Student: The target is 4-diphosphocytidyl-2-C-methyl-D-erythritol kinase from Xanthomonas axonopodis pv. citri: MDRIALMDAPDTDWSAWPAPAKLNLFLQITGRRADGYHLLQTVFRLLDWGDTVHLRVRSGGQIRRVGESLPGVAEDDDLVIRAARLLQSATGAQAGAEIRVDKRIPAGGGFGGGSSDAATVLVALNALWGLGLAADALAELGLQLGADVPVFVRGHNAWAEGVGEQLTPISLPEAAYLLVDPGVHVPTPALFRSQELTRDAAPAKIADFASGSLLDNAFEPVLRRREPAVEAVFQALSRVGTPRLTGSGSGCFVEFATRAAAEQALAQLPGGLRAWVAEGASHSPLLDARDARQV

The starting design is an 89-residue minibinder: MKKDFDFYFNMMFSDIIAFVLGFGDEDNPDDYKLARKLYRKFRKEFRKKYRDEVKKMDFKEFRKLFRKKFREFYEEHIDEFLEELEEEQ

Folding the sequences together gives this model.
Amino acid sequence: MDRIALMDAPDTDWSAWPAPAKLNLFLQITGRRADGYHLLQTVFRLLDWGDTVHLRVRSGGQIRRVGESLPGVAEDDDLVIRAARLLQSATGAQAGAEIRVDKRIPAGGGFGGGSSDAATVLVALNALWGLGLAADALAELGLQLGADVPVFVRGHNAWAEGVGEQLTPISLPEAAYLLVDPGVHVPTPALFRSQELTRDAAPAKIADFASGSLLDNAFEPVLRRREPAVEAVFQALSRVGTPRLTGSGSGCFVEFATRAAAEQALAQLPGGLRAWVAEGASHSPLLDARDARQV
Amino acid sequence: MKKDFDFYFNMMFSDIIAFVLGFGDEDNPDDYKLARKLYRKFRKEFRKKYRDEVKKMDFKEFRKLFRKKFREFYEEHIDEFLEELEEEQ
């Protein structure tokens, strides 16, 4: 992508950019930094399913979200707006953009929807504005927006440490997942302050995960005790497999070897659950969209 | 204008959001609501207590003091704000 190309086409038509969801295949809290952030270890599993972020370039530097806004979030607090403005500030870019997000990832579910949308804005506008930033620079900007944003910028399944930003790429076997959104939101500070939360887990190694010994999510006992809706989902899912929590919740999942097995399990669930099937991705579809524009 | 104190304070809301969100889902509306409630009360108390000192600071000094005092405020008051948020639901 050439910076001169942006000057030749001040406005563009809409382009579509994937923003995949993720799962945490385990999660533990190992400590707390002096500045108050919690330290964790997890594996991020990117999915082949998620939001679609639509972007079009506008002259004049204005950044606007069009269509649906996030409930209860002012425009200046909106992560996709903040991502675009951060990129302008960091690079001096004079172009603006309009942003529309086709949301499929449930808000507040632990599936990473907001972080993925923001990462997609960074990667897409880097390309559309011809800025030429390397992945490391975009991930560093992403960290200023949220701890999960860097894994979506880099677009690989990863072992993660620190506050979620110290990423080591990892290969994961093919898998499909039955996903359920219980539809409850719990403030993240409330989870971290719960008496049931283990905050001092002994640090693990990637080999411990590869052996299959790391499957637990530290927030799971907290949410199951606190939220009857989460417990009910766990009970329903236990009939078709081993339910697990993703992120800080409240989203739940069951892993299957194949999509067909996951679809069969979905058909056995009680009616009325917000449930669906997604497959694990070998890498983010965002990278494919980025690479397709680099011809 | 040499210093725009409203600009300084508004720039710090990003830091409060990032701290409250931590590892949480970035589109969790409860975390945003909580961050805004914390910011409003802390900003008011911080401005009242440090108004004269802030006039003598550059932004780097302001941010360092703001972050330190916000962390203290958060640890002191967060349980009250969580209880209030639950009562609204």

Where does it sit?

Tutor: Across a site that includes the target's glycine-rich stretch at G108 to G114, the segment from H185 to R193, and charged residues such as R32 and D77. Every structure and change in binding here is a prediction, with nothing measured.

Student: If we swap in R36->N, does the binder hold on any differently?

Tutor: Not really; the predicted hold is the same. In binder helix 2, a salt bridge to target D77 becomes a hydrogen bond, so the charge seems dispensable. The start remains the working design.

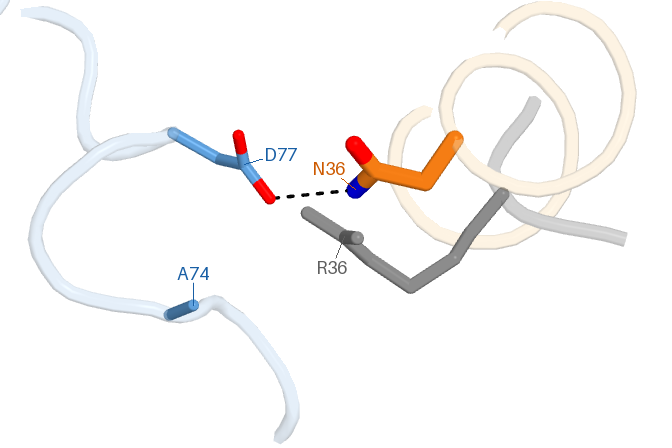
R36->N near target A74 and D77, with the old side chain gray, the new one orange and target residues blue. Throughout, dashed lines are the polar contacts of just the one model drawn; only those that persist from model to model count as bonds in the text.

Student: Does D31->A/L34->Y undermine the working design?

Tutor: Yes, severely, by prediction, so both swaps are dropped. In helix 2, D31 hydrogen-bonds to target T188 and L34 rests against target P189. The variant has no reliable placement. Lost hydrogen bonds or tyrosine's bulk could be responsible, but this step cannot separate them.

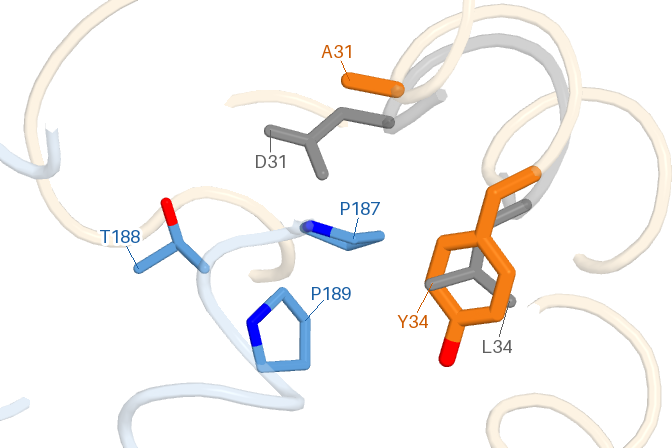
D31->A/L34->Y beside target P187, T188 and P189.

Student: What happens to affinity with E86->L?

Tutor: Predicted affinity holds steady. This helix 3 position trades a salt bridge with target R226 for nonpolar contact with target P187. Binder S14 and D31 also gain contacts with target R82 and P187, respectively. The changes may offset one another, and E86 stays.

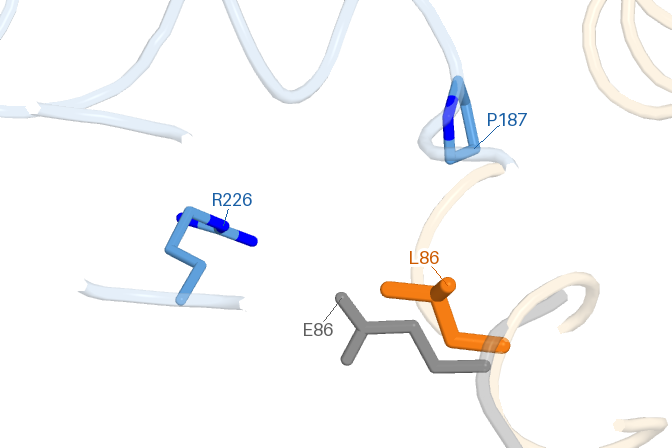
E86->L with target P187 and R226.

Student: Does I78->Q change the binder's hold?

Tutor: Yes, it is predicted to lose hold badly. I78, in helix 3, lies against target P189 and R193, and with glutamine no dependable binding arrangement emerges. A polar amide probably suits the proline ring poorly. I78 stays.

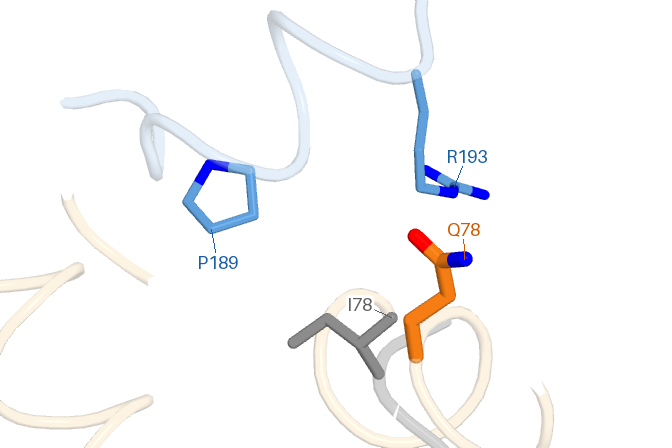
I78->Q beside target P189 and R193.

Student: Does L85->F undermine what already works?

Tutor: No, it is expected to keep pace. Either side chain meets target P187 from helix 3, suggesting room for a larger hydrophobic group but no reward. We keep leucine.

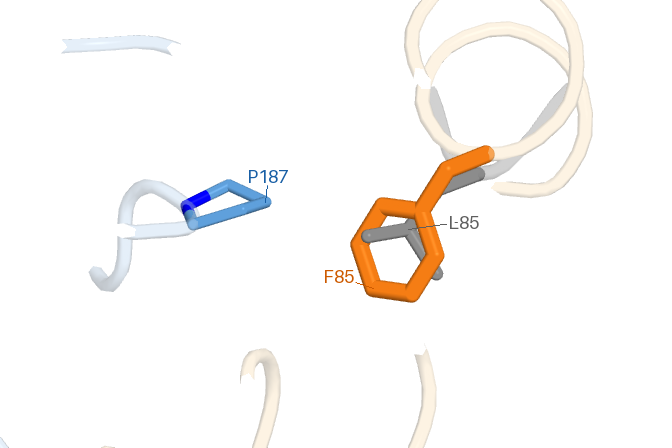
L85->F next to target P187.

Student: What does L82->H do to affinity?

Tutor: Computed affinity falls sharply. L82, in helix 3, nestles against target P187, P189 and A190, while the histidine variant cannot be placed with confidence. That nonpolar patch likely disfavors a polar ring, so L82 stays.

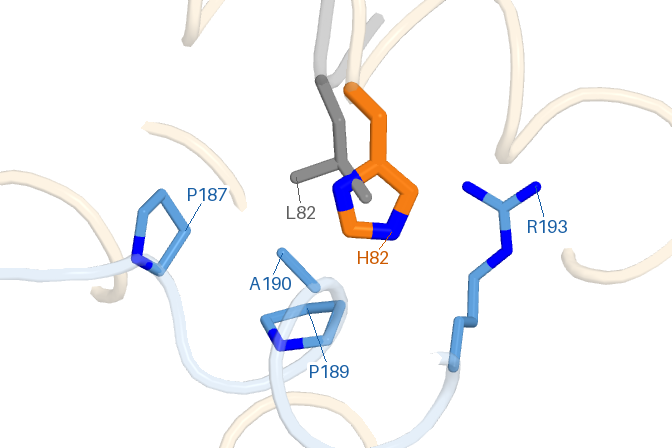
L82->H among target P187, P189, A190 and R193.

Student: With V20->I, does the binder hold on differently?

Tutor: Yes, it is predicted to hold on better. Both residues touch target P189 from helix 1, and isoleucine's extra carbon may fill the space more snugly. Binder S14 gains a hydrogen bond to target R82, and binder D31 reaches target P187, though both contacts also appear with E86->L without a net benefit. I20 joins the working design.

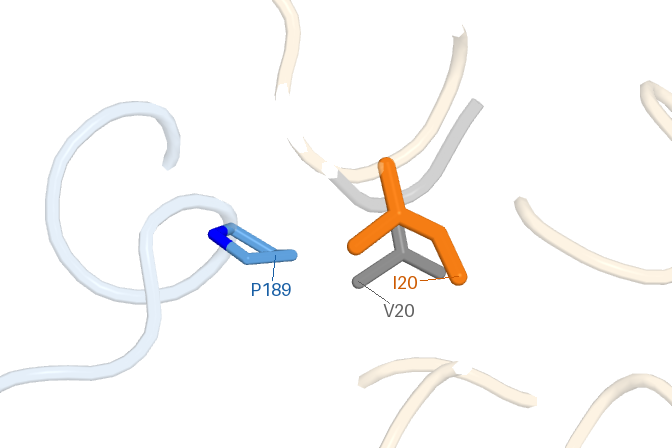
V20->I beside target P189.

Student: Does D30->Q/R67->K undermine that design?

Tutor: No, the prediction is that it builds on it, and both swaps carry forward. In helix 2, Q30 keeps aspartate's contact with target P187 and adds target H185. Position 67, in helix 3, has no lasting target contact either way. Glutamine's longer reach is a plausible explanation, but neither swap is tried alone.

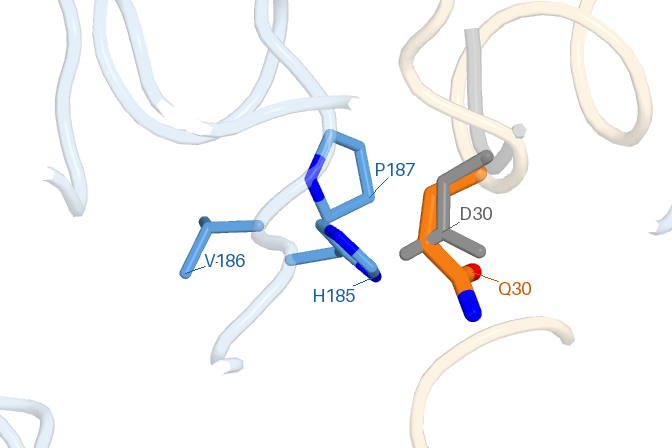
D30->Q alongside target H185, V186 and P187.

Student: What happens to affinity when E26->G is introduced?

Tutor: Modelled affinity rises, and G26 is kept. In the binder's loop, E26 touches target L79, G114 and S115 and hydrogen-bonds to that serine, but sits near the negative charge of target D148. Glycine only grazes the site, while neighboring binder D25 gains hydrogen bonds to the backbone of target G112 and G114. Relieved repulsion or a freer backbone may outweigh the losses, which include binder Y74's contact with target P189.

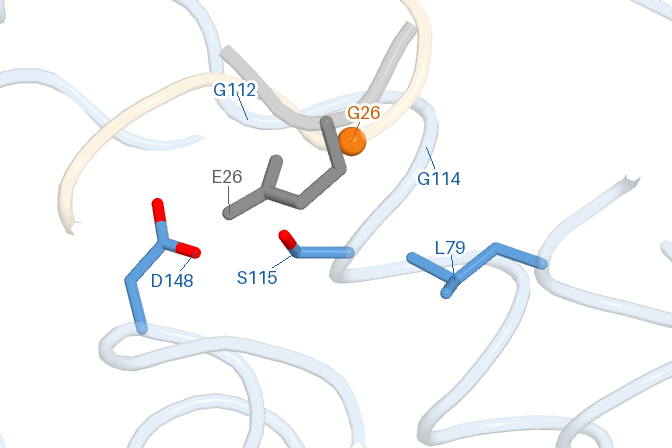
E26->G with target L79, G112, G114, S115 and D148.

Student: If we swap in L21->M/G24->S/R71->F, does the hold change?

Tutor: Yes, the predicted hold improves. Position 21, in helix 1, only brushes the target before and after. In the loop, S24 adds a backbone hydrogen bond with target S115. In helix 3, F71 gives up arginine's hydrogen bond to the backbone of target A34 and lies against target R32, D35 and G36. Binder Y74 regains target P189, while binder I17 loses target D77 and R82. All three swaps enter the working design, with no way to apportion the credit.

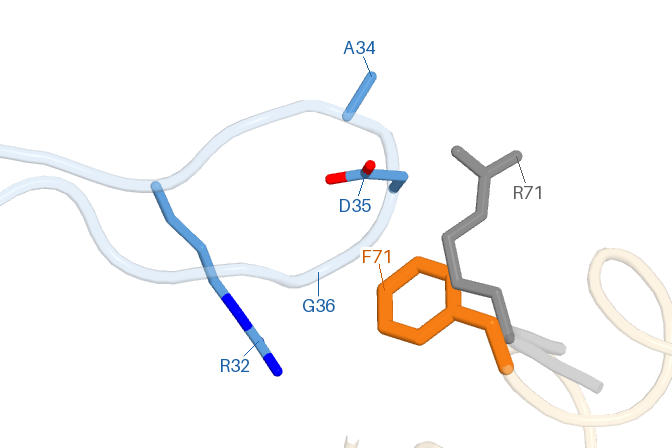
R71->F near target R32, A34, D35 and G36.

Student: Does A18->M/L34->W/D79->Y undermine the working design?

Tutor: Yes, predicted binding is far worse, so this step is discarded. In helix 1, M18 presses against target Y37, L143, G146 and A147, where alanine hardly reaches the surface. W34 touches target P187 as well as P189. In helix 3, Y79 replaces a salt bridge to target R193 with simple contact. Elsewhere, binder S14 loses its backbone hydrogen bond to target R82, L82 leaves target P187, and E86 loses its bridge to target R226. The added bulk may shift the binder, but no single swap can be blamed.

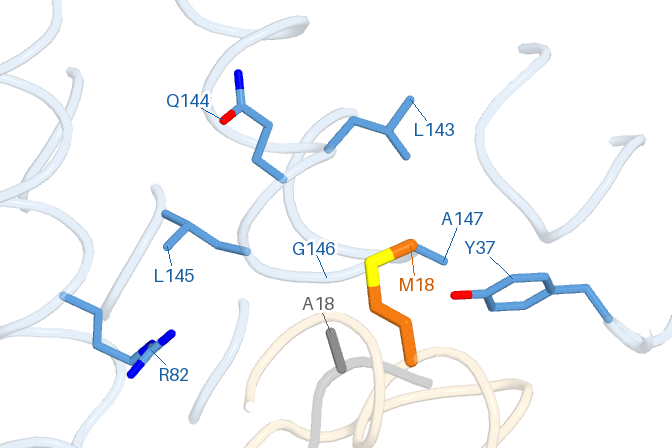
A18->M among target Y37, R82 and L143 through A147.

Student: How does affinity respond to S14->F?

Tutor: It is predicted to hold steady. In helix 1, serine's hydrogen bonding to target R82 gives way to a ring resting on that arginine, perhaps an even trade. S14 stays.

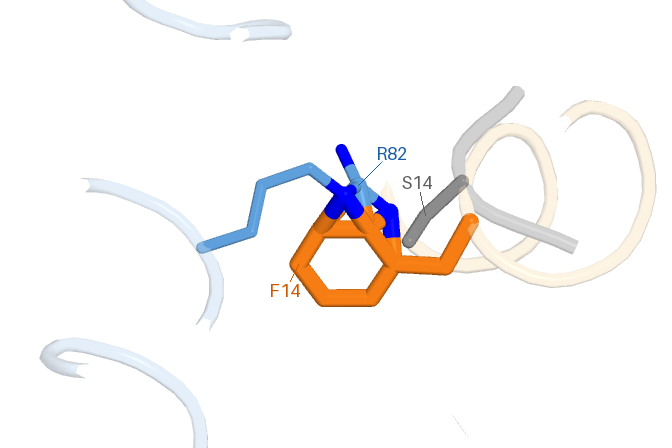
S14->F beside target R82.

Student: Does the binder hold on any differently with N10->R/R36->Q?

Tutor: Not really, according to the prediction. Position 10, in helix 1, makes no consistent target contact with either residue. Q36 hydrogen-bonds to target D77 in place of the salt bridge, as asparagine does. Neither swap is kept.

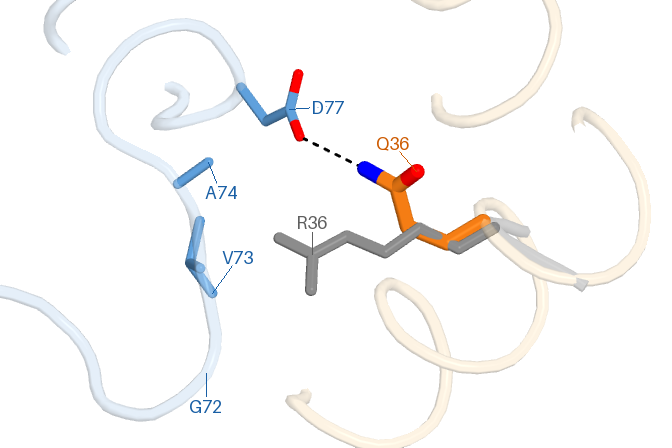
R36->Q near target G72, V73, A74 and D77.

Student: Does F23->T undermine what the design does well?

Tutor: No, it is computed to keep pace. From the binder's loop, F23 contacts target L27, L40, F192, F219 and S248, whereas threonine retains only L40. The contacts don't explain why that costs so little. F23 stays.

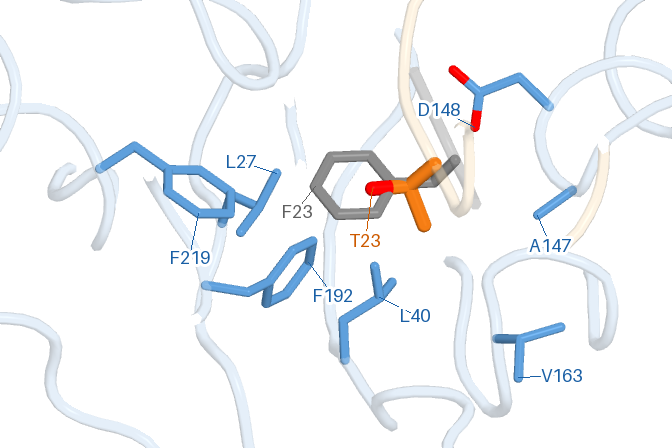
F23->T with target residues including L27, L40, F192 and F219.

Student: Which design is best overall?

Tutor: The one carrying V20->I/L21->M/G24->S/E26->G/D30->Q/R67->K/R71->F. It is predicted to bind far better than the start, with a confidently modelled interface. Its sequence is: MKKDFDFYFNMMFSDIIAFIMGFSDGDNPQDYKLARKLYRKFRKEFRKKYRDEVKKMDFKEFRKLFKKKFFEFYEEHIDEFLEELEEEQ

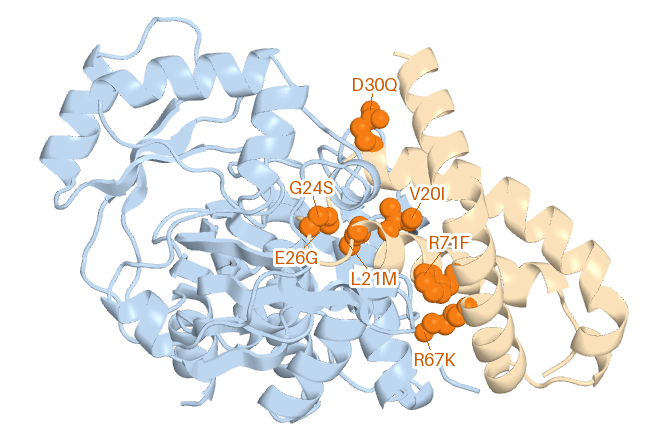
The final complex, with the target pale blue, the binder pale orange and side chains that differ from the start as orange spheres.

Student: So what does this target want from a binder?

Tutor: The predictions favor hydrophobic side chains around target P187, P189 and A190, especially binder I78 and L82, with isoleucine over valine at 20. In the binder's loop they favor glycine over glutamate at 26, near target D148, while D25 and D27 hydrogen-bond to the target's glycine-rich backbone, though neither aspartate is varied. Q30 with K67, and M21 with S24 and F71, are favored as groups.

Binder positions 14, 23, 36, 85 and 86 tolerate the alternatives tried, so a visible contact is not always a necessary one. The predictions argue against polar replacements at 78 or 82, against removing D31's hydrogen bonds to target T188 while enlarging L34, and against adding bulk at 18, 34 and 79 together.